# Side-chain changes in a minibinder for a bacterial HIT domain protein

Target, a bacterial HIT domain-containing protein: MGVIADFVSAANAGELPRAVCRLESGWVVLGDPQVLPGYCVLLADPVVGTLNDLRGDRRAAYLADMARVGDAVLAVTGCVRVNYGILGNVAPELHAHVFPRYADEPDDLRLKAVWHYEWNVAPPFAEAEHGALRDRLRAELVDPPS

Starting binder, 71 residues: GDLDEDTEYILRQMMFEFIFVASKHRVGKSDDDFREFKSDLNDAVENSDGKSIEEVRDEMKEALDEFREKR

Folding the sequences together gives this model.
Amino acid sequence: MGVIADFVSAANAGELPRAVCRLESGWVVLGDPQVLPGYCVLLADPVVGTLNDLRGDRRAAYLADMARVGDAVLAVTGCVRVNYGILGNVAPELHAHVFPRYADEPDDLRLKAVWHYEWNVAPPFAEAEHGALRDRLRAELVDPPS
Amino acid sequence: GDLDEDTEYILRQMMFEFIFVASKHRVGKSDDDFREFKSDLNDAVENSDGKSIEEVRDEMKEALDEFREKR
């Protein structure tokens, strides 16, 4: 039905190559395209409309999982900072974007929001290019240092 | 175009979100079809002078619907 629900259904069926792993609150997937390598999305499952539809322990779990994704991105990519975005103006089902930001980003983009990149011309997700990154993020999230 | 900074921010954010949504529909589409879709989104931004944000959004949605219907 909705876009996030369709992504979640594909991930549950093992039919989403960009899926990283399942967390308590939903699915971690690589974003597409990988303009900023390591860009992830936390898809809420069960699907809800907004962050504020979650309450108590479920909201806490979602926010904690979002931060865990950020931790994994920091550990795997060597980015200097993570930007988080919960939007929903176009896809009005809860999902959180997790964007790595790098010291060597172009000067005219480094201080701007990520959508100032040229997403419209970026190459799409490709297994040969991005599969190793997905697998490292999966390893970090599924078996974190304990 | 010569968009003010706030309008450019909104339109680029909106374009980003439509590209995110379109990634659901990539299966079975050629790279050229996806490139054409993304070009249509960029054209909506570049040709936005004098249009409301809602008009530009409607153009982007039309581009998405057209892309979804390709085989």

The site combined a largely hydrophobic patch, including the target's F7, Y39, V41, H95, H97, F99, W115 and W119, with a loop from L87 to A91 and polar residues such as D6, D32 and N120. The binder lay across it mainly through helix 1, with helix 2 reaching N120. All structures and outcomes here are computed predictions, and none has been verified by experiment.

## Step 1: F18→L

With F18→L, the design ranked lower than the start. The binder's F18, in helix 1, had rested against the target's V90, and the leucine variant could not be placed reliably. Leucine is also hydrophobic, so the ring's size or flatness may have mattered.

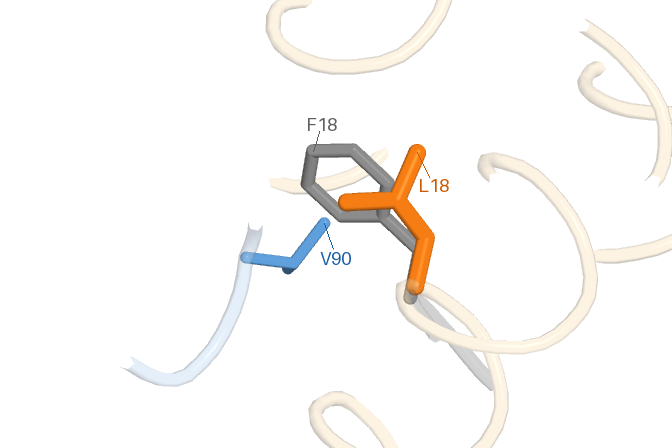
F18→L beside the target's V90, with the old side chain in gray, the new one in orange and target residues in blue. The close-ups each come from a single predicted structure, whose polar contacts are dashed; the text follows the consensus of the predictions, so the two can differ.

## Step 2: N42→Q

N42→Q left the ranking about level. In helix 2, the asparagine lay against the target's N120; the longer glutamine kept that contact and added a hydrogen bond. Such a bond may gain little where water can serve as an alternative partner. N42 stayed.

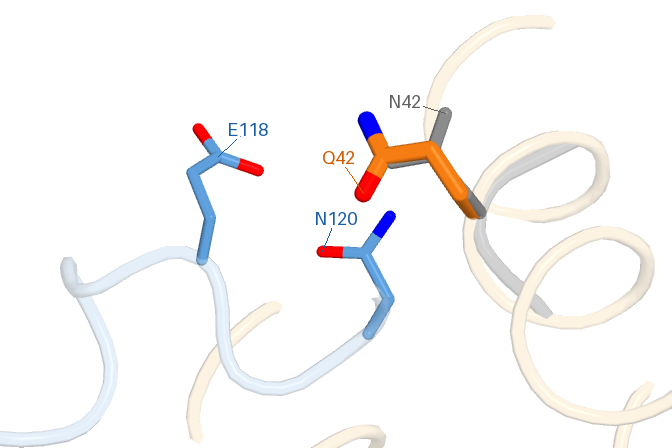
N42→Q near the target's E118 and N120.

## Step 3: H25→Y

H25→Y ranked about the same as the start and was not kept. The histidine, late in helix 1, had no consistent contact with the target, and the larger tyrosine only grazed the target's V3.

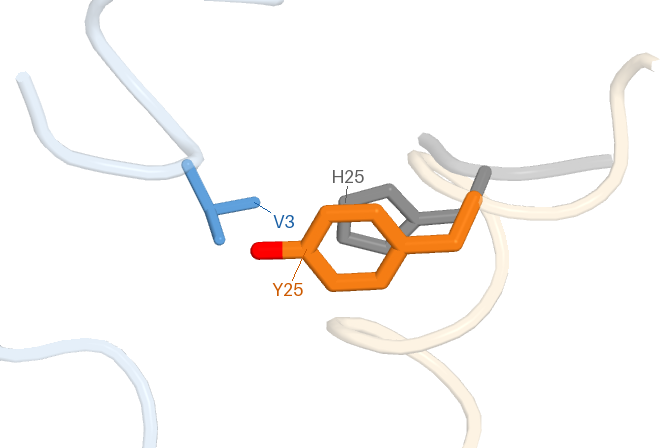
H25→Y with the target's V3.

## Step 4: V21→W

The design carrying V21→W ranked lower. This helix 1 valine had nestled among the target's V3, V90 and A91. No dependable complex emerged with tryptophan, plausibly because its double ring was too bulky for that space.

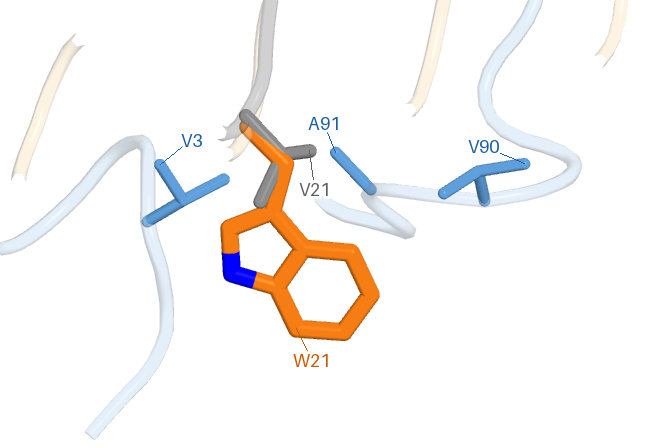
V21→W among the target's V3, V90 and A91.

## Step 5: Q13→G

Q13→G ranked lower as well. The binder's glutamine had leaned on the target's W115, and the variant's placement was uncertain. Glycine both removes the side chain and makes a helix less stable, and either could have been responsible.

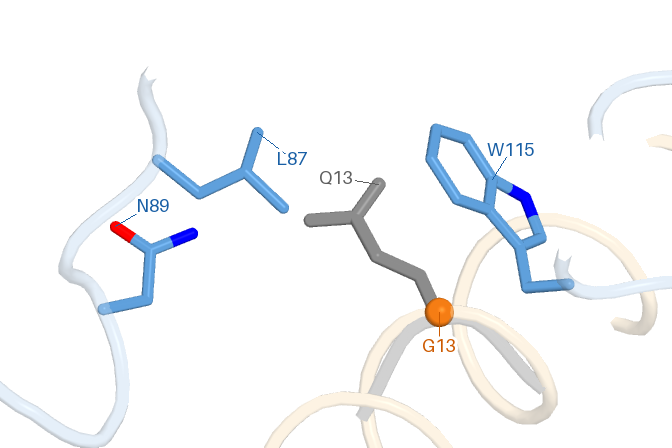
Q13→G near the target's L87, N89 and W115.

## Step 6: Y9→H/R12→V

Together, Y9→H/R12→V lowered the ranking. Early in helix 1, Y9 had touched the target's A113 and W115, while R12 lay along its W115 and H116. The variant had no trustworthy binding position. Shorter side chains may have covered this ring-rich surface less well, but their effects could not be separated.

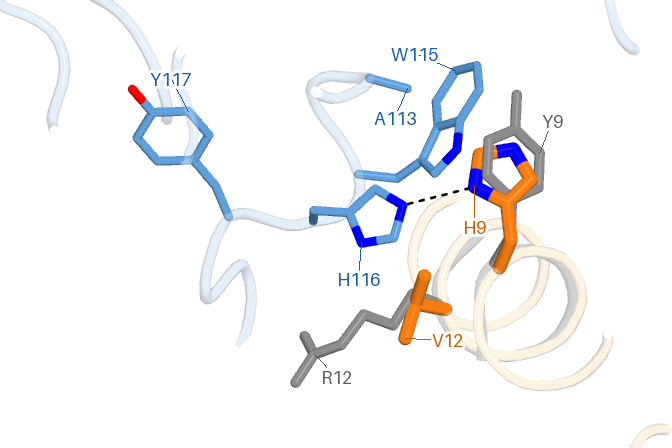
Y9→H/R12→V beside the target's A113, W115, H116 and Y117.

## Step 7: F18→R/F20→W

The pair F18→R/F20→W ranked lower. The binder's F20 had occupied a pocket lined by the target's I4, F7, V41, H95 and H97, and F18 had covered the target's V90. The variant could not be positioned with confidence. Crowding in the pocket and a charge beside a nonpolar residue were both possible causes.

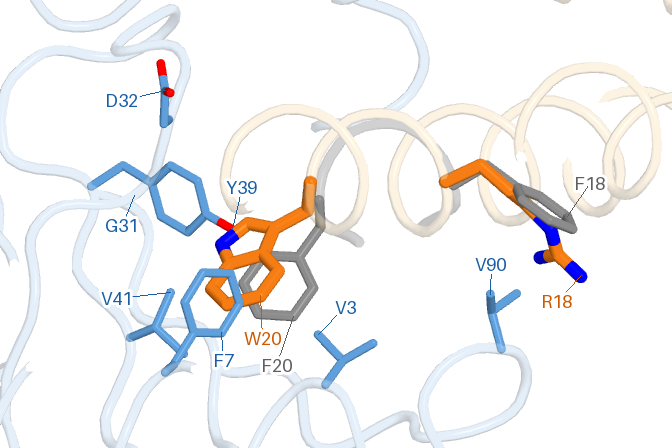
F18→R/F20→W laid onto the earlier design's pose, with target residues including F7, Y39, V41 and V90.

## Step 8: E8→G

E8→G ranked below the start, which remained the best design so far. The binder's E8 had no lasting target contact, so the contacts did not explain why the variant lacked a reliable placement. Glycine may have loosened helix 1, which presented most of the interface.

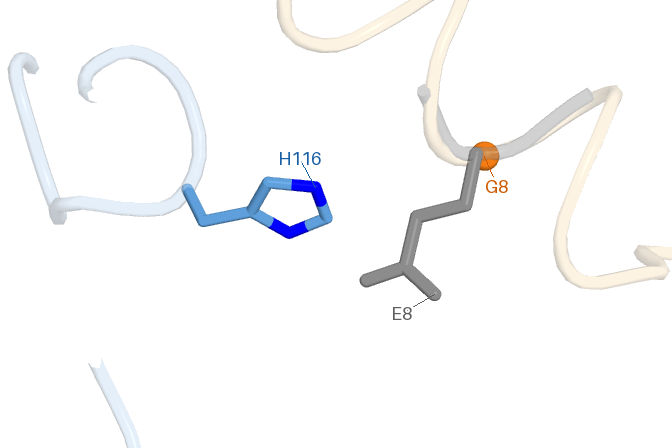
E8→G near the target's H116.

## Step 9: K24→A

K24→A ranked far higher and became the best design so far. The helix 1 lysine had touched the target's F7 and formed a salt bridge with its D6; alanine kept only the F7 contact. Elsewhere, the backbone of the binder's S23 gained a hydrogen bond to the target's R18, the binder's H25 reached the target's D6, and the binder's D31 met the target's P124.

A small, helix-favoring residue may have let this end of the binder settle closer. Exposed salt bridges often contribute little, and this one was dispensable.

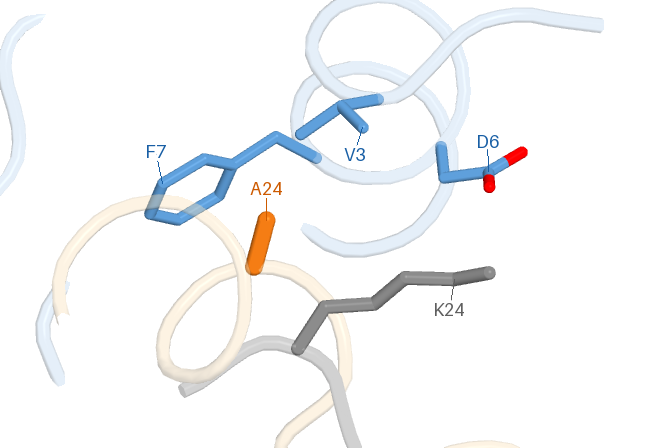
K24→A facing the target's V3, D6 and F7.

## Step 10: K38→M

K38→M ranked higher still and was carried forward. In helix 2, lysine had touched the target's N120 and hydrogen-bonded to the backbone of its A122. Methionine gave up that bond, kept N120 and reached the target's P33, whose nonpolar ring probably suited an uncharged chain.

The binder's F16 also gained the target's L87, and its E17 added hydrogen bonds to the target's G88 backbone and N89. These gains came despite the binder's M15 and H25 losing contact with the target's N120 and D6, respectively, and N42 losing a hydrogen bond to N120.

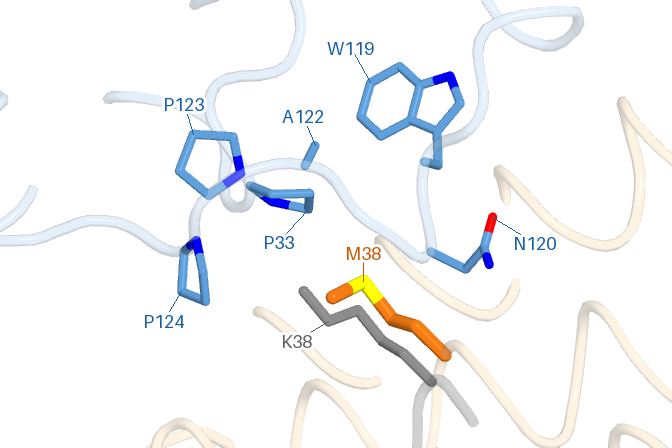
K38→M among the target's P33, W119, N120, A122, P123 and P124.

## Step 11: F16→W

F16→W ranked far lower than the best design so far. At the center of helix 1, phenylalanine had fitted among the target's Y39, L87, H97, F99, W115 and W119. Tryptophan kept all but Y39. The binder's I19 gained the target's P33, but R12 lost the target's W115, and E17 lost both the target's L87 and the bond to its G88 backbone. The larger ring seemed to disturb the seating of its neighbors.

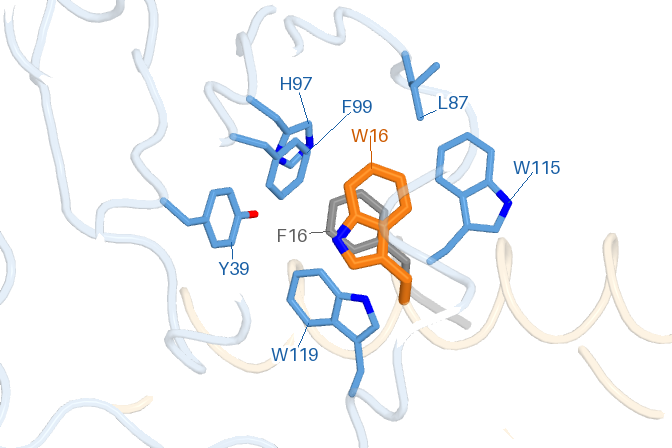
F16→W within the target's Y39, L87, H97, F99, W115 and W119.

## Step 12: E17→L/M38→S

With E17→L/M38→S, the design ranked much lower. The binder's E17 had hydrogen-bonded to the backbone of the target's G88, N89 and V90, and to the N89 side chain. Leucine still touched the target's L87 and V90 but could form none of those bonds. Serine at 38 kept the target's N120 and lost its P33, while the binder's F16 lost the target's L87. Either change could have contributed.

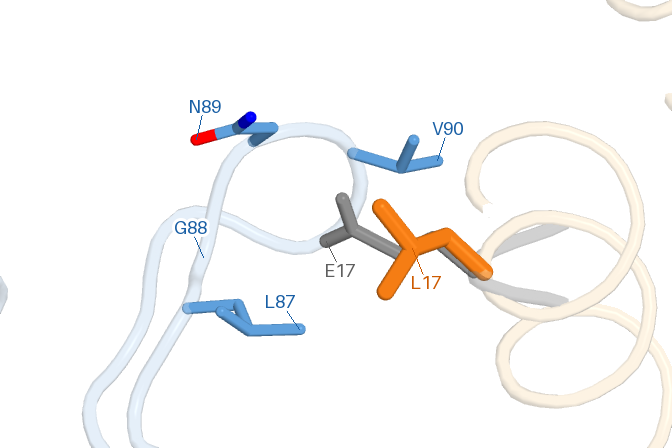
E17→L against the target's L87, G88, N89 and V90.

## Step 13: F18→Y

F18→Y made little difference to the ranking, and F18 was retained. Tyrosine met the target's V90 as phenylalanine had, and the binder's Y9 picked up the target's A113. Together with the leucine result, this suggested that position 18 favored an aromatic ring and had room for a hydroxyl.

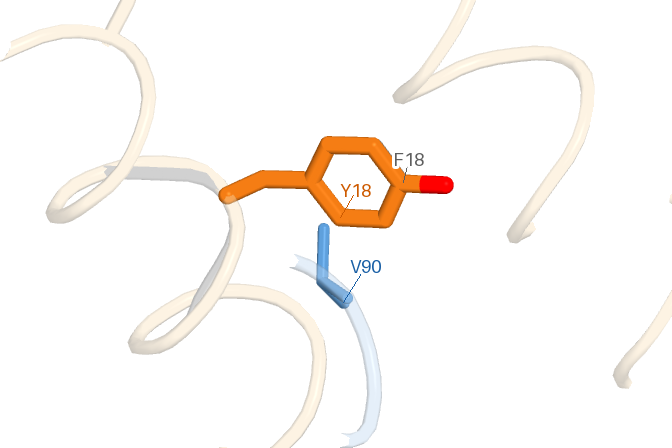
F18→Y beside the target's V90.

## Step 14: S23→R/A24→K

S23→R/A24→K dropped the design far down the ranking. Arginine formed a salt bridge and a backbone hydrogen bond with the target's D32, but serine's backbone bond to the target's R18 was gone. Lysine regained its salt bridge to the target's D6 and touched V3 as well as F7.

Meanwhile, the binder's R26 lost its own salt bridge to the target's D32, E17 lost a bond to the target's N89, and Y9 traded the target's H116 for A113. Restoring lysine reversed step 9 and probably explained part of the fall, leaving arginine's share unknown.

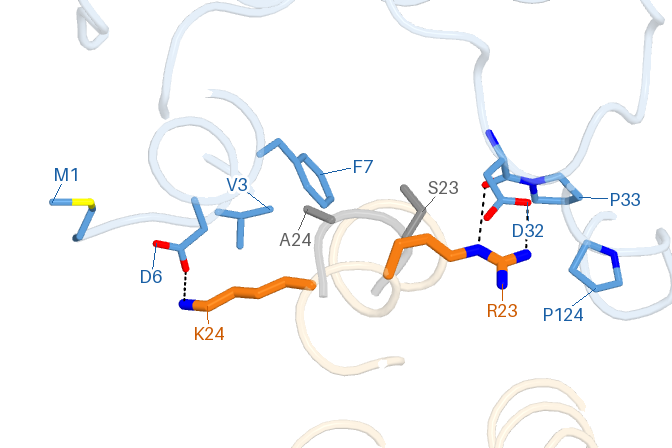
S23→R/A24→K with target residues including V3, D6, F7, D32 and P33.

## Step 15: H25→Y/S39→N

H25→Y/S39→N ranked higher and became the best design so far. By now, the binder's H25 touched the target's V3 and hydrogen-bonded to its D6. Tyrosine kept both interactions and also lay against D6. In helix 2, S39 had only brushed the target's N120, whereas asparagine hydrogen-bonded to it, and the binder's M15 regained contact with N120.

H25→Y alone had been neutral in step 3, but on a different background. The gain could therefore have come from either change or both.

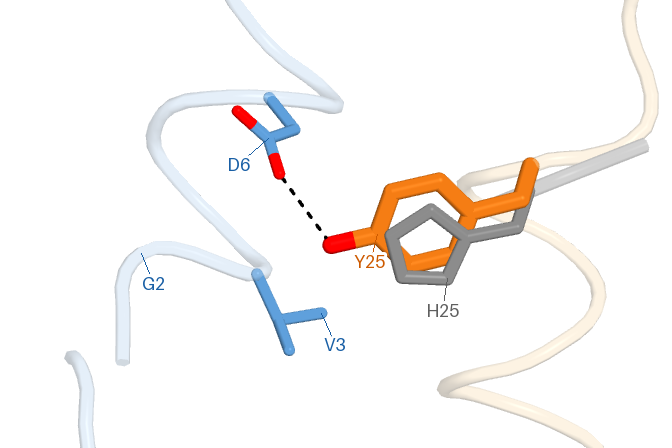
H25→Y beside the target's G2, V3 and D6.

## Step 16: E17→A

On its own, E17→A ranked lower. Alanine touched only the target's V90, losing L87 and all of glutamate's hydrogen bonds to the G88–V90 loop. A new contact between the binder's F20 and the target's A91 did not compensate. This isolated the glutamate's contribution, most likely that of a carboxylate accepting bonds from the loop's backbone NH groups.

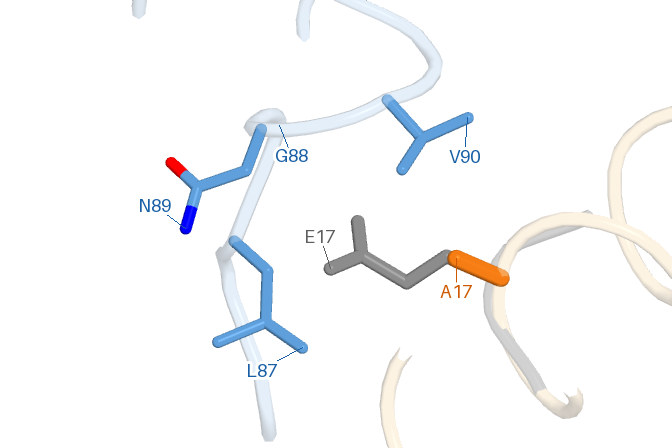
E17→A facing the target's L87, G88, N89 and V90.

## Step 17: F16→A

The F16→A variant ranked far lower. Alanine still reached the target's W115 and W119 but lost Y39, L87, H97 and F99, presumably leaving a cavity. The binder's I19 gained the target's P33, while R12, M15 and E17 lost their links to the target's W115, N120 and G88, respectively. Since tryptophan had also fared badly, the pocket appeared to select for size.

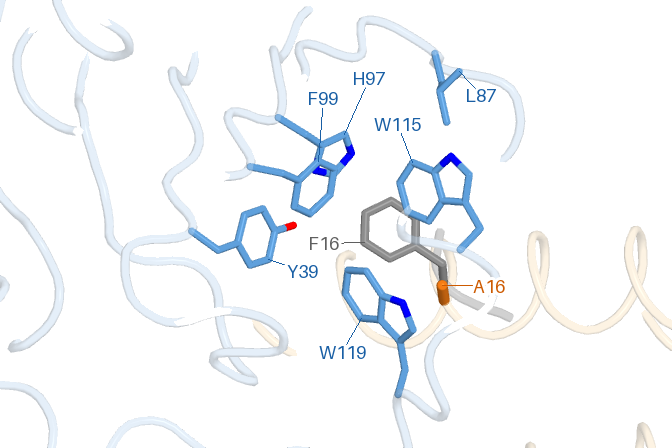
F16→A within the target's Y39, L87, H97, F99, W115 and W119.

## Step 18: Q13→Y/E17→I

Q13→Y/E17→I ranked far below the best design so far. Tyrosine kept glutamine's contact with the target's W115 and added L87, but isoleucine retained only the target's V90 and made no hydrogen bonds to the loop. The binder's F18 and D31 also lost the target's V90 and P124, respectively. Removing glutamate probably hurt again, although tyrosine's effect was not isolated.

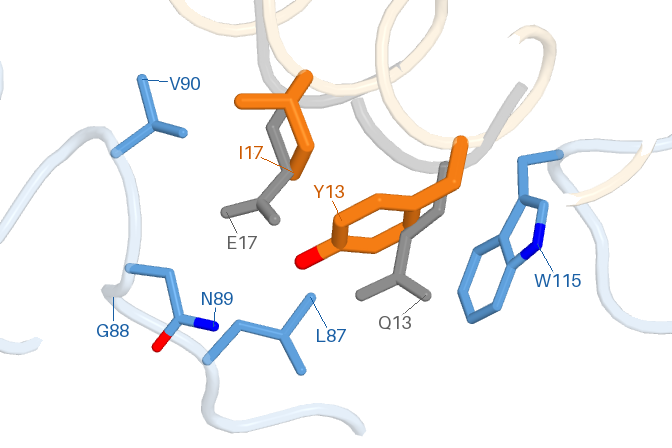
Q13→Y/E17→I near the target's L87, G88, N89, V90 and W115.

## Step 19: Y9→I

The ranking held about steady with Y9→I, which was not adopted. The binder's tyrosine had touched the target's W115 and H116, and isoleucine kept only H116. A ring thus seemed optional here. That cast some suspicion on R12→V in step 6, though histidine at 9 was never tested alone.

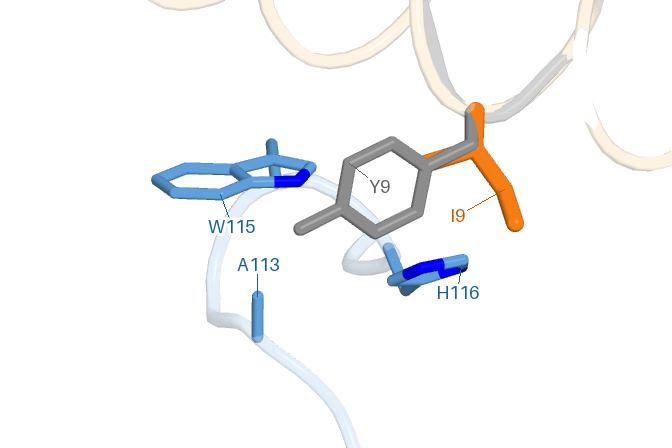
Y9→I beside the target's A113, W115 and H116.

## The final design

The best design overall came from step 15 and carried K24→A/H25→Y/K38→M/S39→N. It ranked far higher than the start, with a confidently predicted interface.

Final sequence: GDLDEDTEYILRQMMFEFIFVASAYRVGKSDDDFREFMNDLNDAVENSDGKSIEEVRDEMKEALDEFREKR

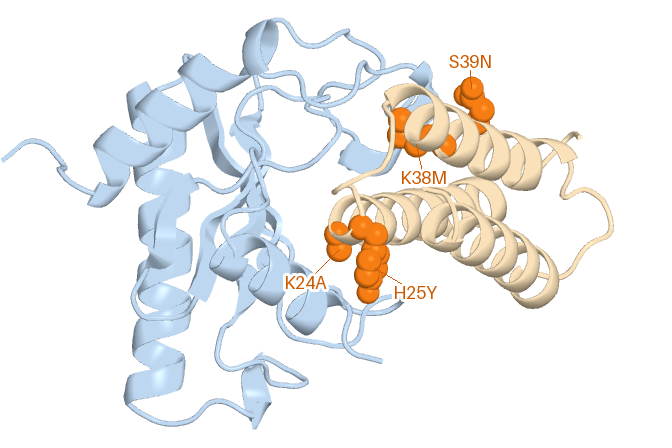
The whole final complex, with the target in pale blue, the binder in pale orange and the side chains that differ from the start as orange spheres.

## What this target wants from a binder

The predictions favored a helix anchored by phenylalanine at binder position 16, in the target's pocket around H97, F99 and W115, and by glutamate at 17, bonded to the target's G88–V90 loop. The binder's F20 filled an adjoining pocket, although it was never changed alone. Position 18 did best with phenylalanine or tyrosine, and 21 with valine rather than tryptophan.

Around that core, the predictions preferred alanine at 24 against the target's F7 and methionine at 38 against its P33. Tyrosine at 25 and asparagine at 39, reaching the target's D6 and N120, were favored as a pair. Binder positions 9 and 42 tolerated isoleucine and glutamine, respectively.

The predictions argued against glycine in helix 1, a much larger or smaller side chain at 16, nonpolar replacements at 17, and lysine at 24. An added salt bridge or hydrogen bond did not reliably raise the ranking, and the largest predicted gain came from a change that gave up a salt bridge.